A binder for this bacterial DUF695 domain-containing protein faces a mixed chemical problem. The site is a set of strands and loops rich in acidic side chains, with hydrophobic and basic residues scattered among them, so nonpolar surface must be covered without leaving charges stranded. No binding measurements enter this account; every structure and outcome is a prediction.

Target sequence: MSDDQNTIYTFDYFINSWQDASQEMKDIFIELKEYLEQMEGVSFDFKGRAGISYSLRAKHDNQKDRELFAMIDVIDDDPENRWLSICFYGDLITDPDDVGDLVPEGLLGEDAHCFDLYEPDAGEVSYLKERLKEACINASK

Starting design, a helical minibinder of 63 residues: METLEERMEKLIERLEKFLKQSNSPKVKEFASKVFKKFEEGKYSEKDYRKHRYYVDRIEESLQ

Predicted structure:
């Protein structure tokens, strides 16, 4: 077993290291991962870049060409003021309230449709969960 | 010591470099929106951090 399999940037390690500031964002980050865990066929890859972002990437077993269907990032350029950015491929979701941003080529070389959560608003979290479920279903096909 | 305005100026310079390297209409449209916010002077710390993150994402995809 190599030391790389025990890297310090696991999801659990990051969550345990996240103390004090932005705890409501931490709680939501955990909530979104738990929501995805309830879906059949979903697995995760986690990439930690301290001072930049912590990236949780969800993939469905049925995906053949893409490495993820959703990317949930904790923005860490100011650890005292973290927020969440959730990005999707546009063909996997709808945005009925038109609140997403297009980030050209920003999701592993394809266009990203990103939703930013700055405040712990339950309505916004519910909207994001709808997008996550929609993306997972479409990715599973 | 770096002001919000100075940070935005640096972000604008990064976007200008992308425009010289890319012919993508979507990159041009994205950059135009950021340039407009900068010209109007109505941007917050959150605006800066969001757009810096998006620019970082675009840069990573071009590597």
């Amino acid at each position: 077993m190599s030391d790389d399999q025990n890297t310090i940037y696991t999801f659990d390690y990051f969550i345990n290291s996240w103390q004090d500031a932005s705890q409501e964002m931490k709680d939501i980050f955990i909530e979104l991962k738990e929501y995805l865990e309830q879906m059949e066929g979903v697995s995760f890859d986690f990439k930690g870049r301290a001072g930049i972002s912590y990236s949780l990437r969800a993939k469905h077993d049925n995906q053949k060409d893409r490495e993820l269907f959703a990317m949930i990032d904790v923005i860490d350029d100011d650890p005292e003021n973290r927020w969440l950015s959730i990005c999707f491929y546009g063909d996997l979701i709808t945005d009925p309230d038109d609140v997403g941003d297009l980030v050209p080529e920003g999701l592993l070389g394809e266009d990203a449709h990103c939703f930013d959560l700055y405040e712990p608003d339950a309505g916004e979290v519910s909207y994001l969960k709808e997008r996550l479920k929609e993306a997972c279903i479409n990715a599973s096909k | 010591m770096e002001t919000l305005e100075e940070r935005m100026e640096k972000l604008i310079e990064r976007l200008e470099k992308f425009l010289k390297q890319s012919n993508s209409p979507k990159v041009k449209e994205f950059a135009s929106k950021v340039f407009k916010k900068f010209e109007e002077g109505k941007y917050s710390e959150k605006d800066y951090r969001k757009h810096r993150y998006y620019v970082d994402r675009i840069e990573e995809s071009l590597q």

Trial 1 makes the swaps F30->V, R49->K and R57->W in the binder. F30 rests on target P104, R49 forms a salt bridge with target D77 and touches N81 and W83, and R57 meets target M71 and G106. The variant is far less likely to bind, by the model. It cannot be placed reliably on the target, so neither new contacts nor a single culprit can be identified.

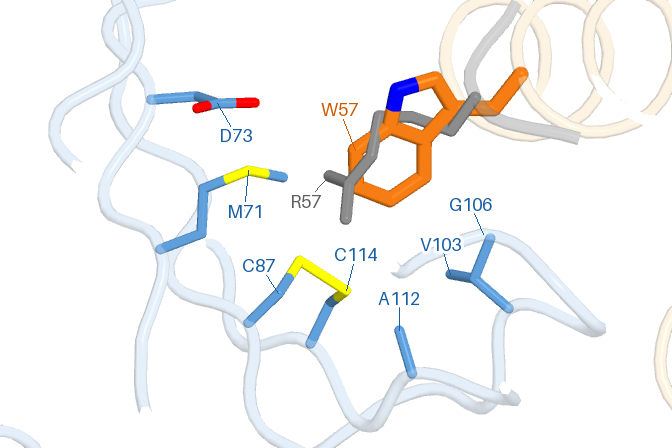
Binder R57->W near target M71, D73 and G106, with the old side chain gray, the new one orange and target residues blue. In every panel, a dashed line is a polar contact in that particular model; the text goes by what most predictions agree on, which may be fewer bonds.

Trial 2 tries K46->Q in helix 3, where the lysine lies against target Y118. The score is about the same. Glutamine keeps that contact, suggesting that a positive charge is not needed here. The starting design remains the best so far.

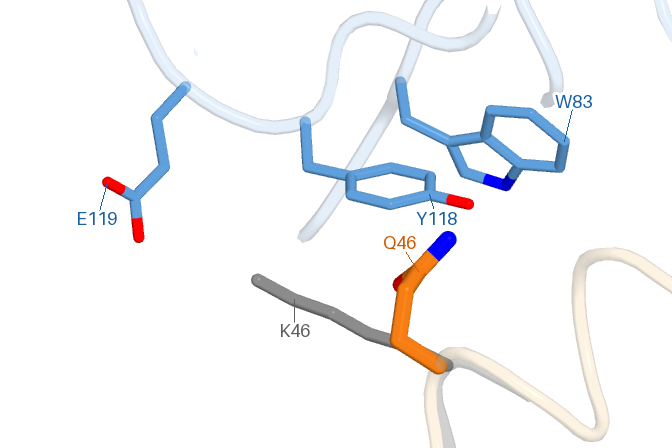
Binder K46->Q with target W83, Y118 and E119.

Trial 3 introduces Y53->H, replacing a helix 3 tyrosine that hydrogen-bonds to target D73 and touches I75 and S85. The result is a better predicted binder, and the swap is kept. Histidine retains the D73 bond and the I75 contact, while binder S61 gains backbone hydrogen bonds to target L108 and G109. The smaller ring may let the helix settle closer to the target.

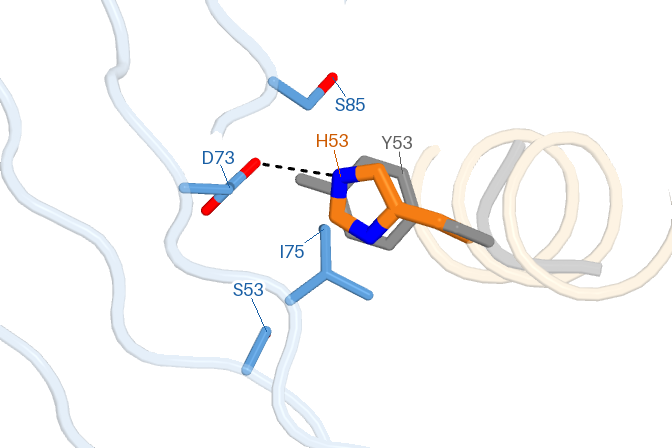
Binder Y53->H among target D73, I75 and S85.

Trial 4 applies S61->G near the end of helix 3, where serine hydrogen-bonds to the backbone of target E105, L108 and G109. By the model, this design is much more likely to bind, and it becomes the best design so far. Glycine only grazes L108 and G109, but binder E60 gains a salt bridge with target R57. Removing the side chain may relieve crowding against the loop, although the contacts alone do not explain so large a gain.

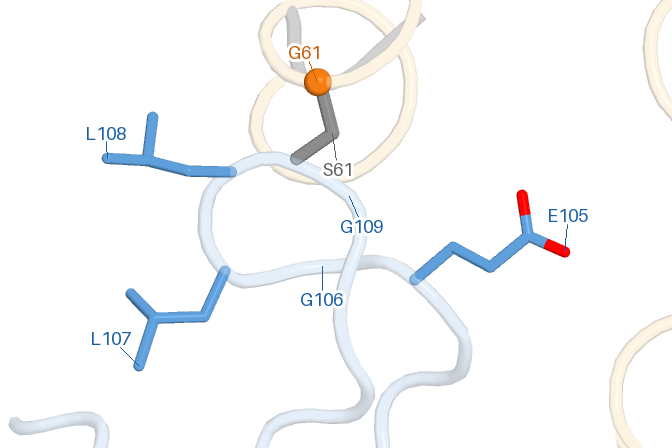
Binder S61->G beside the target loop from E105 to G109.

In trial 5, F18->E replaces a helix 1 phenylalanine that now touches target E105. The variant is far inferior by the score and is dropped. Glutamate makes no lasting contact with the target. A negative charge beside E105 is probably unfavorable, and losing the ring may also loosen the binder's own helical packing.

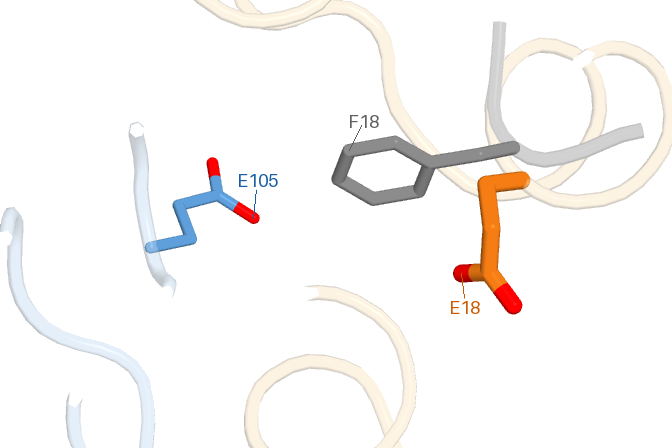
Binder F18->E near target E105.

Trial 6 tests R57->L. This binder arginine forms a salt bridge with target D73, touches M71 and hydrogen-bonds to the G106 backbone, but it also lies near the like charges of target R49 and R57. The variant is about as likely to bind, by the model, and is not adopted. Leucine touches only G106, so relief from repulsion may offset the lost polar bonds.

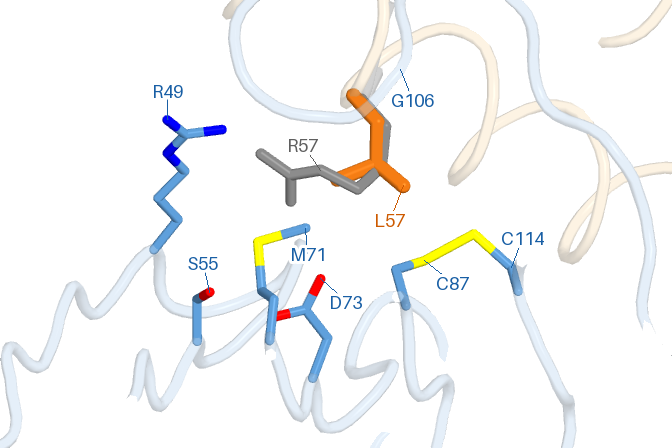
Binder R57->L with target R49, M71, D73 and G106.

Trial 7 makes Y54->M in helix 3, where tyrosine hydrogen-bonds to target D101 and D116 and lies against V103 and C114. A much poorer predicted binder results, and tyrosine stays. Methionine still touches D101 and V103 but loses C114 and the hydrogen bonds. This spot appears to need both a ring for its nonpolar surface and a hydroxyl for its acids.

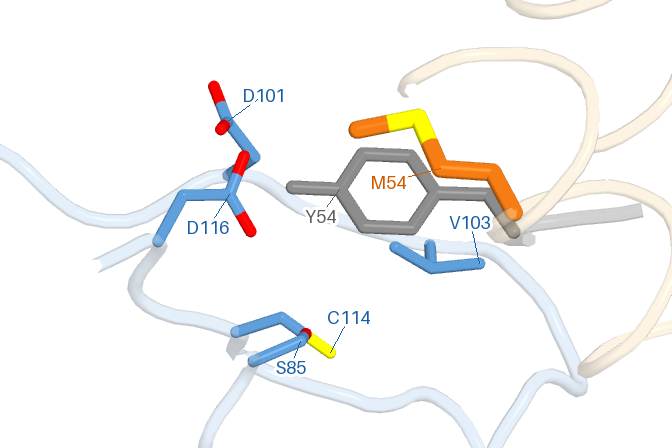
Binder Y54->M among target D101, V103, C114 and D116.

Trial 8 combines K17->E, E45->P and R52->V. Binder K17 and E45 have no persistent target contact, whereas R52 forms a salt bridge with target D77. The combination scores as far inferior and is discarded. None of the new residues engages the target steadily. The lost bridge, added negative charge and a proline in helix 3 could each contribute, and their effects cannot be separated.

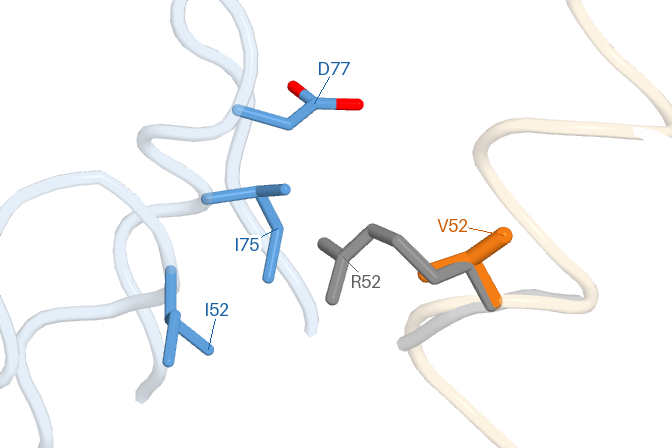
Binder R52->V with target I52, I75 and D77.

Trial 9 tries R57->Y, again replacing the binder arginine that pairs with target D73 and touches M71 and G106. The model finds it less likely to bind, so it is set aside. Tyrosine reaches more of the target, including C87 and C114, and hydrogen-bonds to D73, while binder H53 loses its own hold on D73. The ring may be displacing a useful neighbor, which would explain why broader contact does not help.

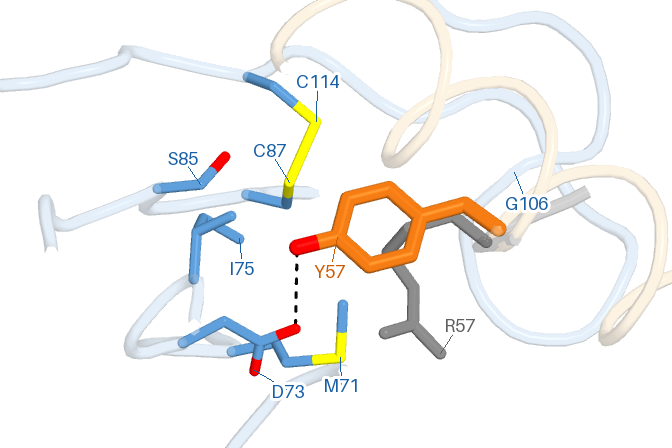
Binder R57->Y among target M71, D73, C87, G106 and C114.

Trial 10 brings together V27->S, Y48->Q and R57->L. Binder V27, in helix 2, touches target P104, Y48 just brushes target D77, and R57 has the mixed charged surroundings already described. This design is superior by the score, and all three swaps carry forward. Serine still meets P104, glutamine has no steady partner, and leucine touches G106. Binder F18 and I58 gain contact with P104, and binder S22 hydrogen-bonds to target E105. A closer fit around this loop may explain the gain. R57->L alone was neutral, but no individual swap can be credited.

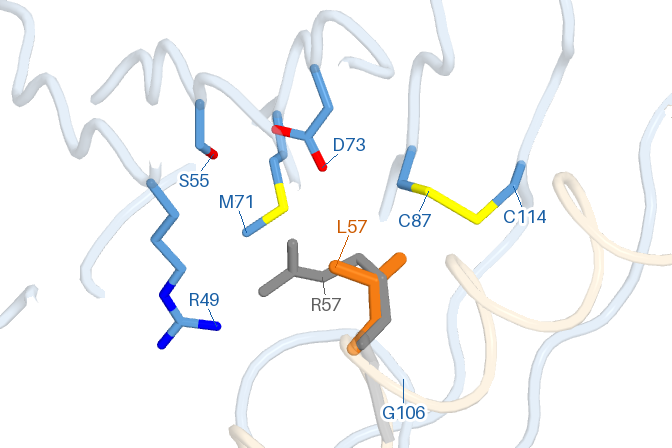
Binder R57->L, one swap of this trial, near target M71, D73 and G106.

Trial 11 makes L57->N, where the binder leucine touches only target G106. The prediction is essentially unchanged, and leucine stays. Asparagine keeps the same contact, suggesting that a modest side chain can be either polar or nonpolar here.

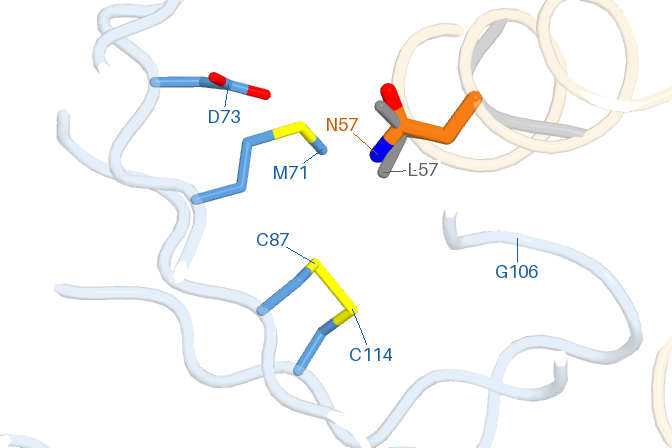
Binder L57->N near target M71, D73 and G106.

Trial 12 combines S27->Y, F30->W and R49->L. Binder S27 and F30 both lie against target P104, while R49 pairs with target D77, touches D78 and W83, and hydrogen-bonds to the N81 backbone. The variant is a far poorer predicted binder and is not kept. Both new rings meet P104, and tryptophan bonds to the backbone of target L102, but binder F18 loses the loop. Leucine retains only a touch on D77. Crowding at the loop and loss of the arginine's polar bonds are both plausible causes.

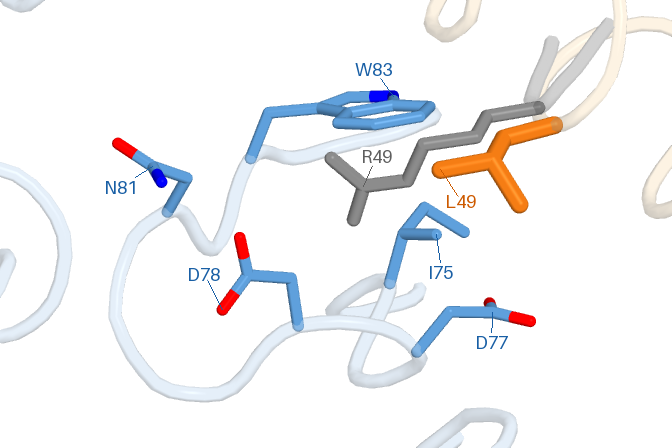
Binder R49->L among target D77, D78, N81 and W83.

Trial 13 introduces S27->A, R52->V and L57->K, at binder positions that meet target P104, D77 and G106, respectively. By the score it is inferior, and the best design so far stands. Alanine keeps P104, but valine loses the D77 bridge. Lysine pairs with target D73 while binder H53 loses its hydrogen bond there, echoing trial 9. Either loss could matter, since neither swap is isolated.

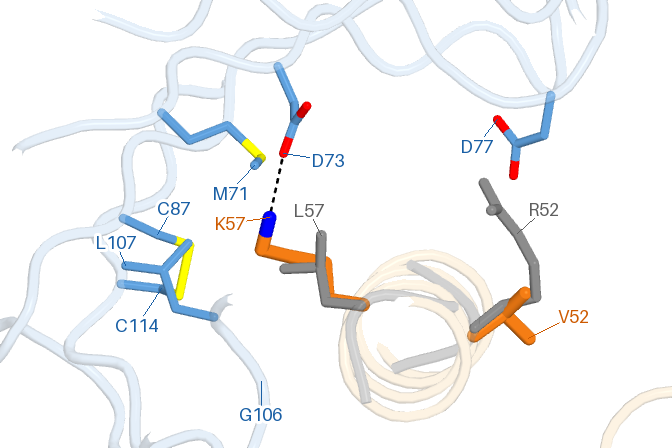
Binder L57->K and R52->V with target D73, D77, C87 and G106.

Trial 14 makes R49->K, H53->Q and I58->N, all in helix 3. Binder R49 holds the target patch around D77, H53 bonds to target D73, and I58 covers target V103 and P104. This variant is much less likely to bind, by the model, and is dropped. Lysine scarcely reaches D77 and W83, glutamine leaves D73 for I75, W83 and S85, and asparagine trades nonpolar contact for a bond to the P104 backbone. The cost is probably shared among these changes.

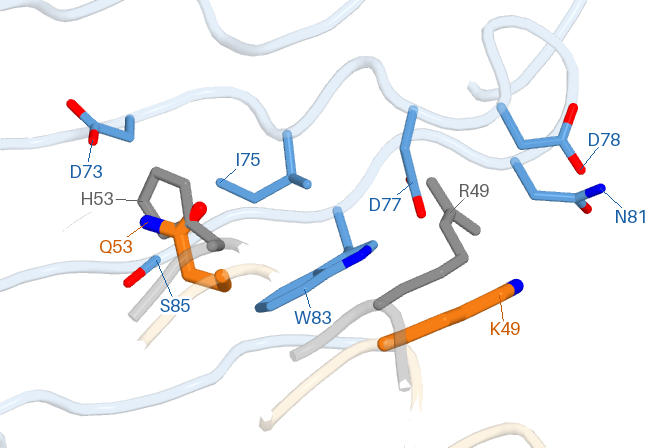
Binder H53->Q and R49->K with target D73, I75, D77 and W83.

Trial 15 tests F18->R, replacing the binder ring that now lies against target P104 and E105. It yields a poorer predicted binder, so phenylalanine stays. Arginine finds no steady partner despite the nearby acid. Since charges of both signs fare worse here, the hydrophobic ring itself is probably what matters.

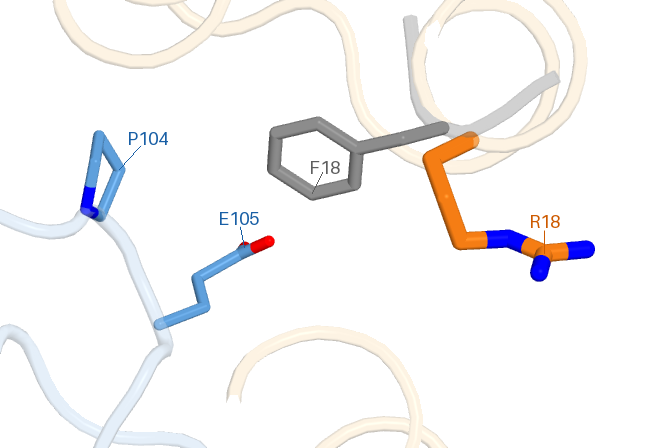
Binder F18->R beside target P104 and E105.

Trial 16 makes F30->Y in helix 2, where phenylalanine rests on target P104. The two designs are about level by the score, and the swap is not adopted. Tyrosine preserves the contact between ring and proline, and its hydroxyl appears to add nothing.

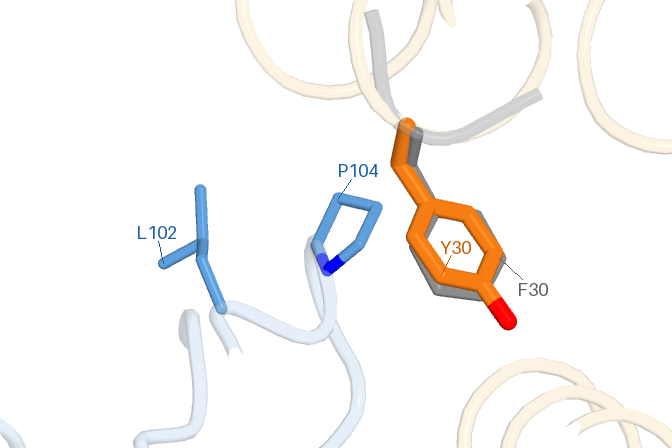
Binder F30->Y with target L102 and P104.

Trial 17 tries K26->R, replacing a helix 2 lysine that touches target L102 and forms a salt bridge with D111. The variant is an equally good predicted binder, near enough that lysine stays. Arginine keeps both interactions, so either long, basic side chain seems to serve.

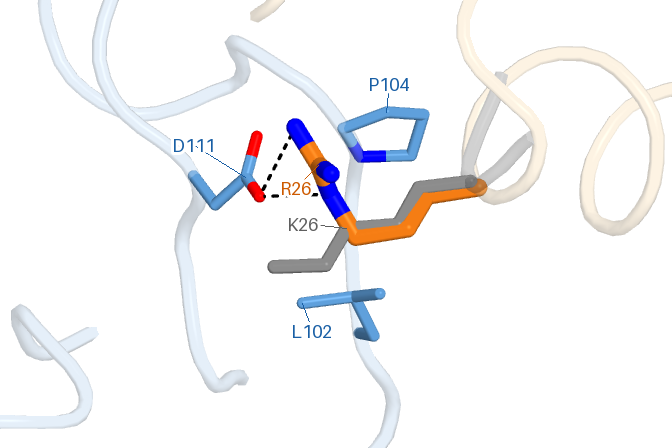
Binder K26->R with target L102, P104 and D111.

The best design overall comes from trial 10 and carries V27->S, Y48->Q, Y53->H, R57->L and S61->G. It is a far better predicted binder than the start, with a confidently modelled interface.

Final sequence: METLEERMEKLIERLEKFLKQSNSPKSKEFASKVFKKFEEGKYSEKDQRKHRHYVDLIEEGLQ

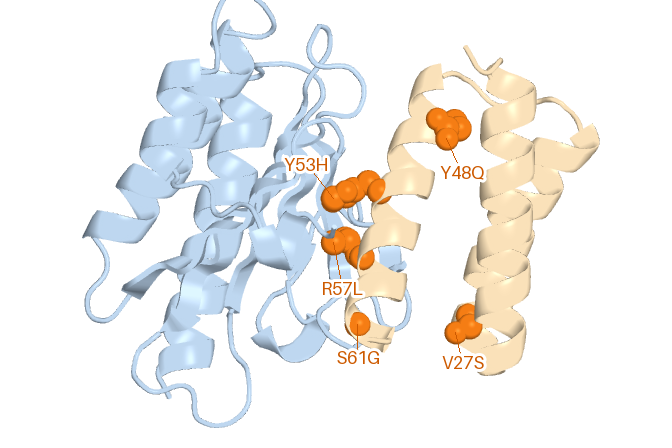
The final complex, with the target pale blue, the binder pale orange and side chains that differ from the start as orange spheres.

The predictions favor a binder whose helix 3 meets the target's strand acids with well-placed hydrogen-bonding groups. Binder position 54 is best served by tyrosine, which reaches target D101 and D116 while covering V103, and position 53 by histidine facing target D73. Arginines at binder positions 49 and 52 pair with target D77 and seem worth keeping, though they were only replaced alongside other swaps. Binder position 26 accepts lysine or arginine opposite target D111, and position 46 needs no charge.

Around target P104, the model favors nonpolar cover from binder F18, I58 and a phenylalanine or tyrosine at position 30, with the small S27 alongside. It prefers glycine to serine at binder position 61 and tolerates leucine, asparagine or arginine at 57. The changes to avoid, by these predictions, are a charge at binder position 18, loss of the tyrosine at 54, and a side chain at 57 that draws target D73 away from binder H53.